Side-chain replacements in an antibody Fv modelled against the protease Prp

The target was the ribosomal processing cysteine protease Prp from Aminomonas paucivorans: MTSVRLFLEAGELVGLEAQGHAGFAPRGRDIVCAAVSVLVQTLELGMEDVIREPSLRIQCDPRKALRRVIWKRSDDPRVTALGETIRLALKAVAEAHPKQVCIVEVERDEANS

The starting design was an antibody Fv with heavy (HC) and light (LC) variable domains: VH: EVQLQQSGPELVKPGASVKMSCKASGYFIEERRTHWVKQKPGQGLEWIGYIYAFFGFIKYNEKFKGKATLTSDKSSSTAYMELSSLTSEDSAVYYCARGRPFDYWGQGTLVTVSA VL: DIVMTQSPATLSVTPGDRVSLSCRASQSISKDLHWYRQKSHESPRLLIKYISYLESGIPSRFSGSGSGSDFTLSINSVEPEDVGVYYCQNKGPDGATFGSGTKLEIK

Computed backbone of the complex, before any changes:
Amino acid sequence: MTSVRLFLEAGELVGLEAQGHAGFAPRGRDIVCAAVSVLVQTLELGMEDVIREPSLRIQCDPRKALRRVIWKRSDDPRVTALGETIRLALKAVAEAHPKQVCIVEVERDEANS
Amino acid sequence: EVQLQQSGPELVKPGASVKMSCKASGYFIEERRTHWVKQKPGQGLEWIGYIYAFFGFIKYNEKFKGKATLTSDKSSSTAYMELSSLTSEDSAVYYCARGRPFDYWGQGTLVTVSA
Amino acid sequence: DIVMTQSPATLSVTPGDRVSLSCRASQSISKDLHWYRQKSHESPRLLIKYISYLESGIPSRFSGSGSGSDFTLSINSVEPEDVGVYYCQNKGPDGATFGSGTKLEIK
Repeated sequence: MTSVRLFLEAGELVGLEAQGHAGFAPRGRDIVCAAVSVLVQTLELGMEDVIREPSLRIQCDPRKALRRVIWKRSDDPRVTALGETIRLALKAVAEAHPKQVCIVEVERDEANS
Repeated sequence: EVQLQQSGPELVKPGASVKMSCKASGYFIEERRTHWVKQKPGQGLEWIGYIYAFFGFIKYNEKFKGKATLTSDKSSSTAYMELSSLTSEDSAVYYCARGRPFDYWGQGTLVTVSA
Repeated sequence: DIVMTQSPATLSVTPGDRVSLSCRASQSISKDLHWYRQKSHESPRLLIKYISYLESGIPSRFSGSGSGSDFTLSINSVEPEDVGVYYCQNKGPDGATFGSGTKLEIK
């Protein structure tokens, strides 16, 4: 089971946290784990290399199989487009494979983010 | 915690090759860029290139094409750089560094090319 | 090729001084300007990313500013531990170029 928490502010993605093998490099021939891993890595690639978002933070703990990718809410439409694309893709994978991927959306603007 | 541990110093003869390593702990090497940087004694920093194995990206500074070869090993979480056809101009400390910008650095590998 | 020129080459100061280190790019660059400090016999350490964003764990006396081709690292009250060589870096998607460095010394 791979767990993904999507962090939202006013409905806009501002990060995610993946726990389980899919937040890291794919293991063996698990195609669902590979799909989640590629989507998370693509989010990082877009934020870090294409957009070059200065607030981006990537936090990893391989022992806990935990990866967290977060950024401050941005007026840059490239951030919004990339974030929404990856959010929708991850939700589609989870909908197709509910026994293997669990997604929870967490809205962060009710308290200090 | 994130750490980059580099292999020990190398004393090599002109014309030979040397291969050095950069082992990552606290993350998987293939999931981030690993950069390599040269520093000659008492001199500044010179970027050599990077490897990003997850996507198969490898990029070299034009000055180091043919001199440096970058590889990595997923199972050991280790990046490697091989320097070929060594001359005294290759005598330097070589660093590996992660990410963008370079947020974590290895301790450096001293290479001495001496007849 | 982008050349990064730093000035001065050496700066000797007294603790408590406010200092500014200059970095000039040979052509206009985007936000990919970063600052590192290298203490004697140590690896470089990231101080400031993307012109003005302080890296975690770096004291607030450090700041960065600039745009286009002219950039500045400032220390508003120098401490003895700030001794070292400061490098600016242009890091784009296709490569990186370091400046020549500014050595900061305490009198």

The site ran along a helical stretch of the target that presented Val38, Gln41, Leu45 and the acidic pair Glu48 and Asp49. It continued into a loop carrying Arg52, Pro54 and Ser55, and took in nearby residues including Pro62 and Arg67. In the starting design the HC covered the helix and its surroundings, while the LC faced the loop.

Binding was never measured, and every structure and outcome described here came from computational prediction. Residues are numbered sequentially along each chain, not by an antibody numbering scheme. Binder residues carry the label HC or LC, and unlabelled residues belong to the target. Each design was made from the running best and compared with it.

Design 1. LC D32N replaced an aspartate in CDR-L1 that lay against target Arg52 and formed a salt bridge with it. In the prediction, the replacement seemed to hurt binding. LC Asn32 still touched Arg52 and made a hydrogen bond to it, but the ion pair was gone, and neighbouring LC Lys31 lost its hydrogen bond to the backbone of Ile51. Since asparagine is close to aspartate in size and shape, the missing negative charge was the likely cause. The starting design remained the running best.

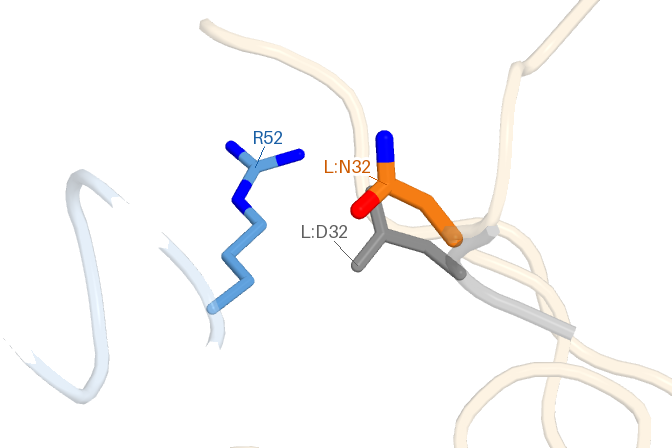
LC D32N beside target Arg52, with the old side chain in gray, the new one in orange and target residues in blue. The close-ups each come from a single predicted structure, whose polar contacts are dashed; the text counts only contacts that most of the models share.

Design 2. HC F55T replaced a phenylalanine in CDR-H2 whose ring rested on Gln41 and Leu45 of the target helix. The variant behaved as a severely compromised binder in the model. No reliable binding arrangement emerged, so its contacts could not be read. Threonine is short, branched and partly polar, and it probably could not cover the helix surface as the ring had. The replacement was dropped.

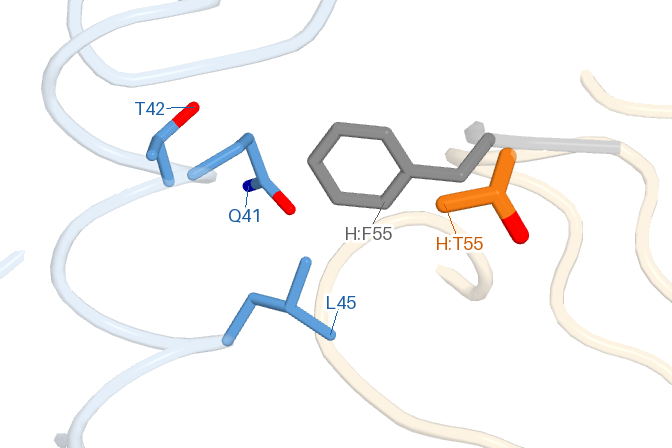
HC F55T, laid onto the pose of the earlier design, with target Gln41, Thr42 and Leu45.

Design 3. LC Y53W changed a tyrosine in CDR-L2 that sat against Pro54 in the target loop. The replacement was a predicted gain for binding. LC Trp53 kept the contact with Pro54 and also reached Ser55, although elsewhere HC Glu31 gave up a hydrogen bond to the backbone of Ala25. Proline rings stack well on aromatic faces, and the broader indole probably helped by covering more of the loop. This design became the running best.

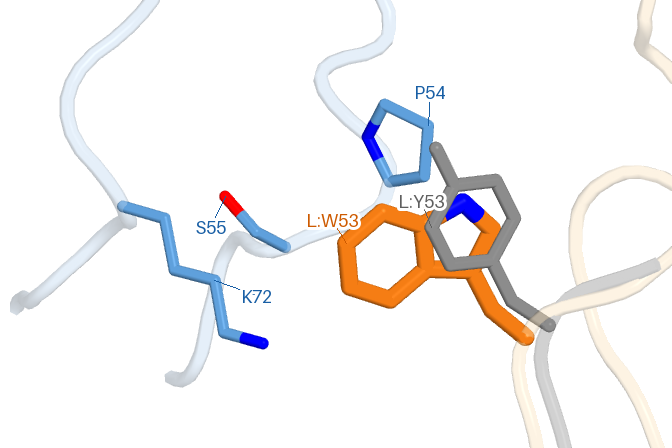
LC Y53W with target Pro54, Ser55 and Lys72.

Design 4. LC K91R replaced a lysine in CDR-L3 that had no consistent contact with the target. The change appeared to help modelled binding. LC Arg91 made no consistent contact either, and LC Asp32 no longer packed against Arg52, though their salt bridge persisted. The contacts did not explain the improvement. Arginine keeps the positive charge while offering more hydrogen-bond donors, so an effect within the antibody was possible. The replacement was carried forward alongside LC Y53W.

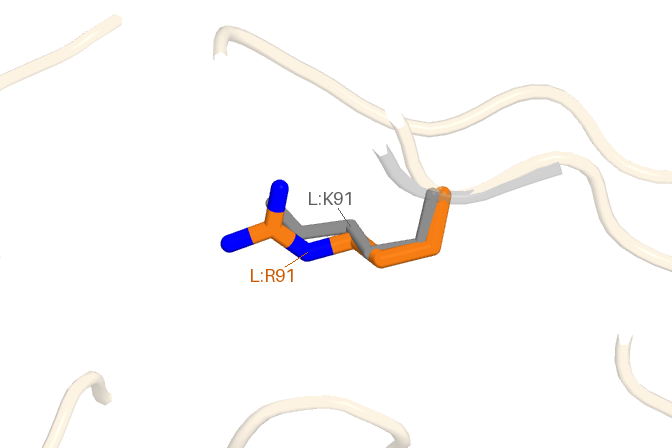
Close-up of LC K91R, with no target residue near enough to be drawn.

Design 5. HC G26A added a methyl group to a glycine in CDR-H1 that only grazed Cys60 and Pro62. The variant was predicted to bind about as well as the running best. HC Ala26 brushed the same residues just as lightly. This peripheral position apparently had room for a small side chain but drew no benefit from it, and the glycine was retained.

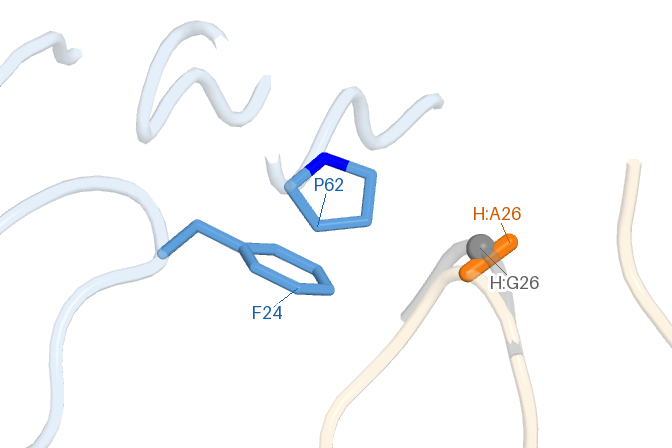
HC G26A with target Phe24 and Pro62.

Design 6. HC F54L replaced a phenylalanine in CDR-H2 that lay across Ser37, Val38 and Gln41. The result was a large loss for predicted binding. HC Leu54 touched only Gln41. In addition, HC Tyr52 and the backbone of HC Glu31 lost their hydrogen bonds to Gln41, and HC Glu31 stopped packing on Arg67. Leucine is hydrophobic but lacks the reach and flat face of phenylalanine, which suggested that shape mattered here and that the ring helped to seat its neighbours. The running best was unchanged.

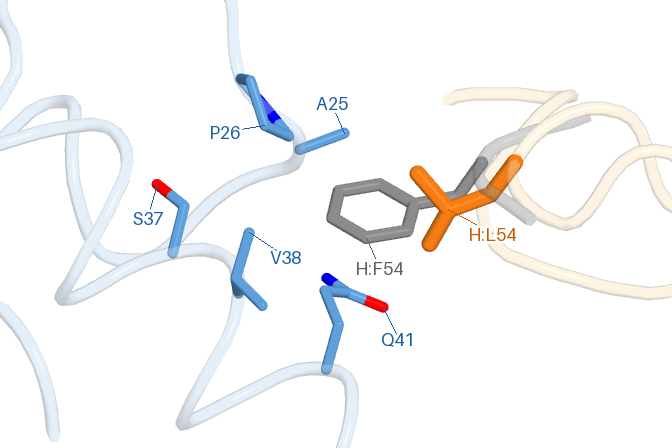
HC F54L with target Ser37, Val38 and Gln41, and nearby Ala25 and Pro26.

Design 7. HC F28Y added a hydroxyl group to a ring in CDR-H1 that leaned on Pro62. According to the model, it seemed neutral for binding. HC Tyr28 stayed on Pro62 and also touched Phe24, but gained no hydrogen bond to the target. The extra contact evidently counted for little, and the phenylalanine was kept.

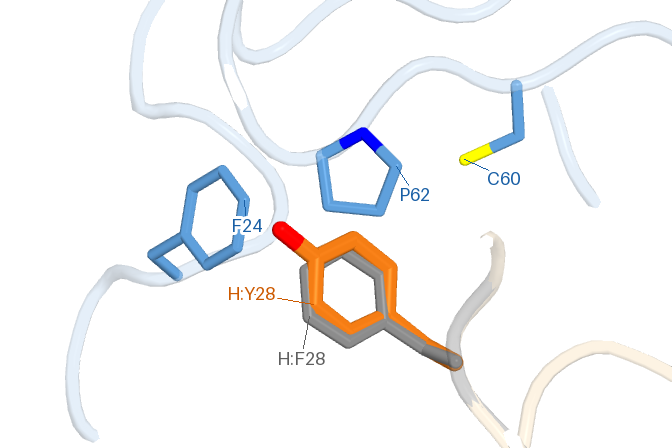
HC F28Y with target Phe24, Cys60 and Pro62.

Design 8. HC R33N replaced an arginine in CDR-H1 that formed a salt bridge with Asp49. The variant behaved as a much weaker binder in the prediction. HC Asn33 still reached Asp49, but through a hydrogen bond from a neutral amide, and no other contact changes were noted. As in design 1, a hydrogen bond appeared to be a poor substitute for an ion pair, here in an acidic part of the helix. The replacement was not kept.

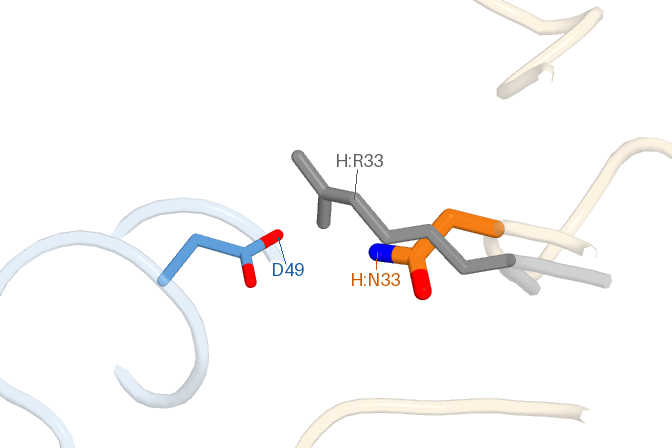
HC R33N with target Asp49.

Design 9. HC P101V replaced a proline in CDR-H3 that made no lasting contact with the target. It was a computed gain for binding. HC Val101 also stayed clear of the target, while LC Asp32 recovered its packing against Arg52. Removing a proline frees the backbone, which may have let the loop and its neighbours settle more favorably, but the contacts alone did not establish a cause. The design, which also carried LC Y53W/K91R, became the running best.

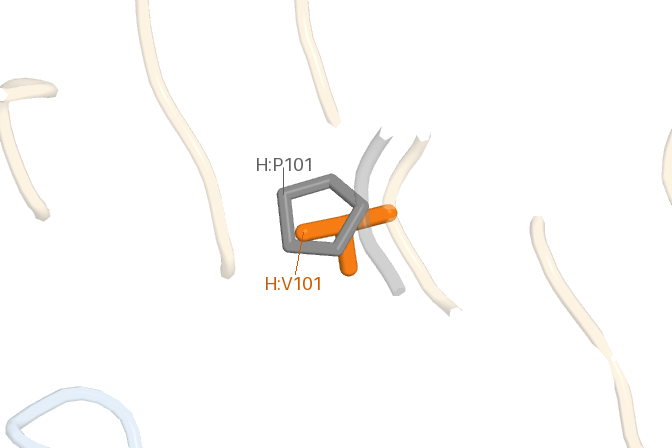
Close-up of HC P101V, where no target residue lies close enough to be shown.

Design 10. HC F54N put a small amide in place of the phenylalanine that, in the running best, rested on Val38 and Gln41. The prediction suggested that this hurt binding. HC Asn54 formed a hydrogen bond to Gln41, but the ring's packing was lost, as was the hydrogen bond from HC Tyr52. The penalty was smaller than with leucine, perhaps because the new bond offered some compensation, although the two were made on different backgrounds. Neither side chain reached Val38, which pointed to a need for the ring's size and shape. The phenylalanine stayed.

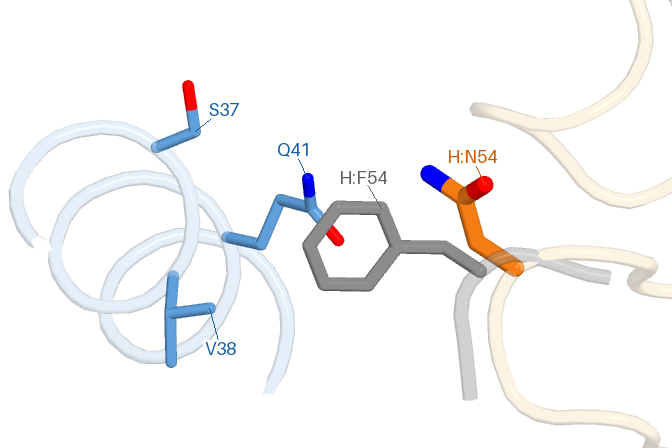
HC F54N with target Ser37, Val38 and Gln41.

Design 11. LC W53Q replaced the tryptophan that covered Pro54 and Ser55. In the model, the variant behaved as a badly compromised binder. LC Gln53 touched only Pro54, and LC Asp32 again lost its packing on Arg52. Tyrosine had also touched only Pro54, so the size of the loss suggested that an aromatic face mattered as well as the reach to Ser55. A narrow, flexible amide would offer the proline much less surface. The tryptophan was retained.

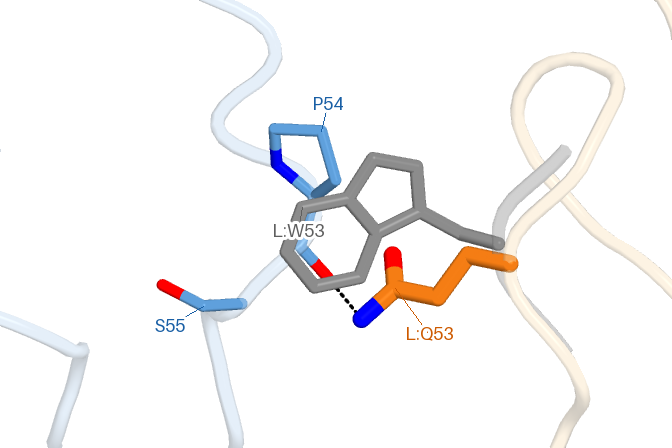
LC W53Q with target Pro54 and Ser55.

Design 12. HC F28I exchanged a ring that now touched Cys60 and Pro62 for a branched aliphatic side chain. The replacement was predicted to be binding-neutral. HC Ile28 kept no consistent contact with the target. Since adding contact in design 7 and removing it here both made little difference, this position probably contributed little to the interface. The running best stood.

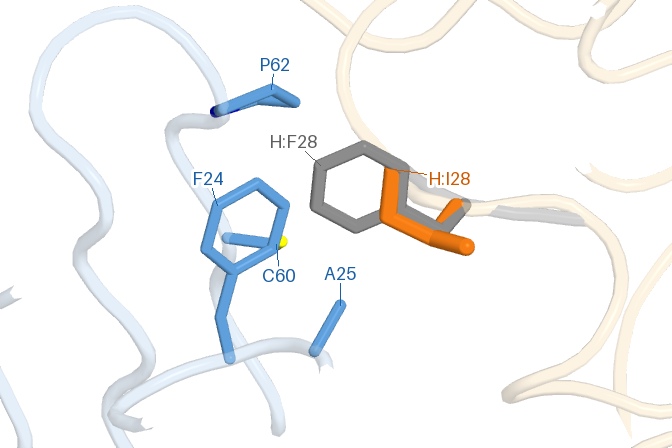
HC F28I with target Phe24, Ala25, Cys60 and Pro62.

Design 13. HC R100E reversed the charge of an arginine in CDR-H3 that packed against Glu48 and Arg52 and formed a salt bridge with Asp49, at the price of lying near the positive charge of Arg52. The reversal seemed to weaken predicted binding. HC Glu100 still touched Glu48, but it lost the contact with Arg52 and placed a carboxylate close to Asp49. Turning that attraction into repulsion probably outweighed any relief near Arg52. The arginine was kept.

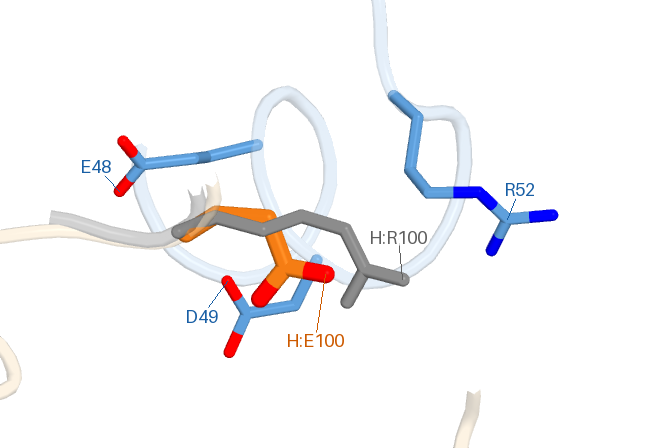
HC R100E with target Glu48, Asp49 and Arg52.

Design 14. HC F55R put a long, charged side chain in place of the ring on Gln41 and Leu45. The variant behaved as a far poorer binder in the computation. HC Arg55 touched Leu45 and made a hydrogen bond to the backbone of Gln41, but no longer packed on that residue. The disturbance spread: HC Phe54 left Val38, HC Tyr52 lost its bond to Gln41, and HC Glu31 lost its packing on Arg67. With both threonine and arginine faring poorly, the position appeared to need a broad nonpolar face. The replacement was discarded.

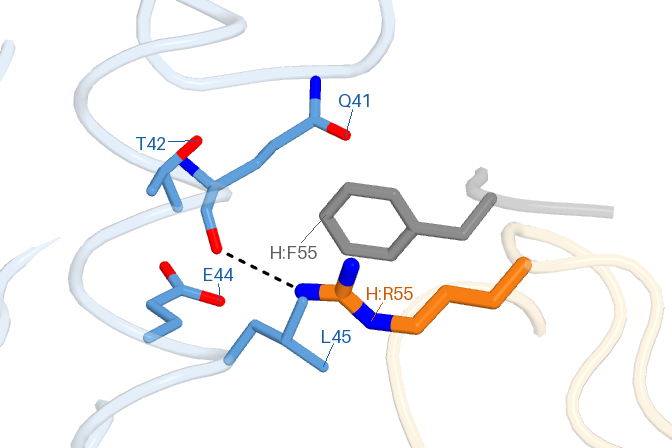
HC F55R with target Gln41, Thr42, Glu44 and Leu45.

Design 15. HC Y52K replaced a tyrosine in CDR-H2 that was hydrogen-bonded to Gln41. The change was neutral for modelled binding. HC Lys52 made only glancing contact with Gln41, while HC Phe54 gained a contact with Ser37. The tyrosine's hydrogen bond therefore seemed dispensable, and its disappearance in designs 6, 10 and 14 was unlikely to have been the main cause of those losses. The running best was unchanged.

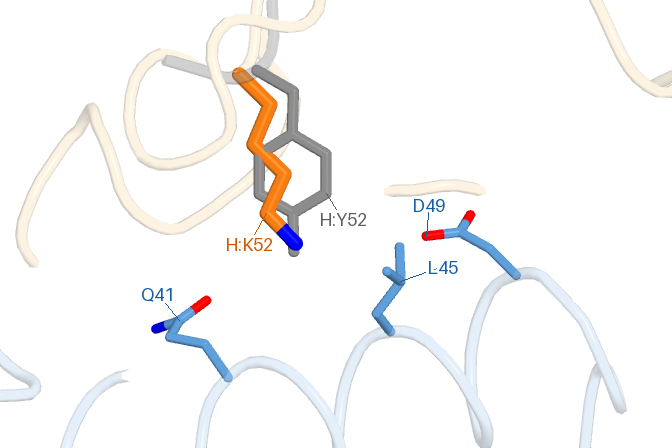
HC Y52K with target Gln41, Leu45 and Asp49.

The best design overall was design 9, which combined LC Y53W/K91R with HC P101V. It was predicted to bind far better than the starting design, and its interface was modelled with confidence.

Its sequence was: VH: EVQLQQSGPELVKPGASVKMSCKASGYFIEERRTHWVKQKPGQGLEWIGYIYAFFGFIKYNEKFKGKATLTSDKSSSTAYMELSSLTSEDSAVYYCARGRVFDYWGQGTLVTVSA VL: DIVMTQSPATLSVTPGDRVSLSCRASQSISKDLHWYRQKSHESPRLLIKYISWLESGIPSRFSGSGSGSDFTLSINSVEPEDVGVYYCQNRGPDGATFGSGTKLEIK

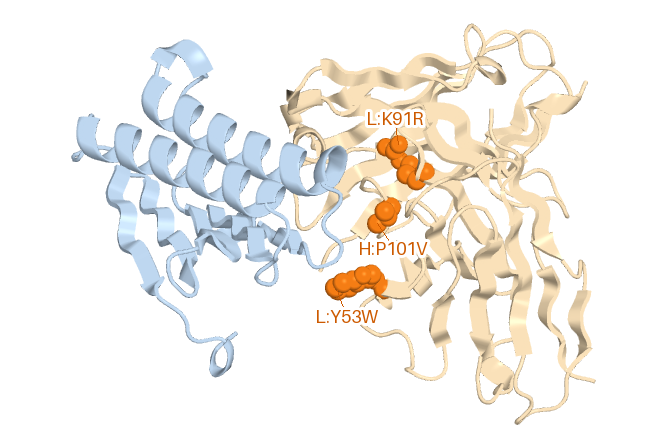
The whole final complex, with the target in pale blue, the binder in pale orange and the side chains that differ from the start as orange spheres.

Against this target, the predictions favored aromatic cover on two surfaces. Phenylalanines at HC positions 54 and 55 suited the helix at Val38, Gln41 and Leu45, and a large ring at LC position 53, with tryptophan the best of those tried, suited Pro54 and Ser55. They also favored complementary charges: arginines at HC positions 33 and 100 facing Asp49, and an aspartate at LC position 32 facing Arg52. Away from direct contact, LC Arg91 and HC Val101 were preferred for reasons that remained unclear, while HC positions 26, 28 and 52 tolerated the replacements tried. The changes to avoid, on these predictions, were replacing the key rings with aliphatic, polar or charged side chains, trading a salt bridge for a neutral hydrogen bond, and placing a negative charge beside Asp49.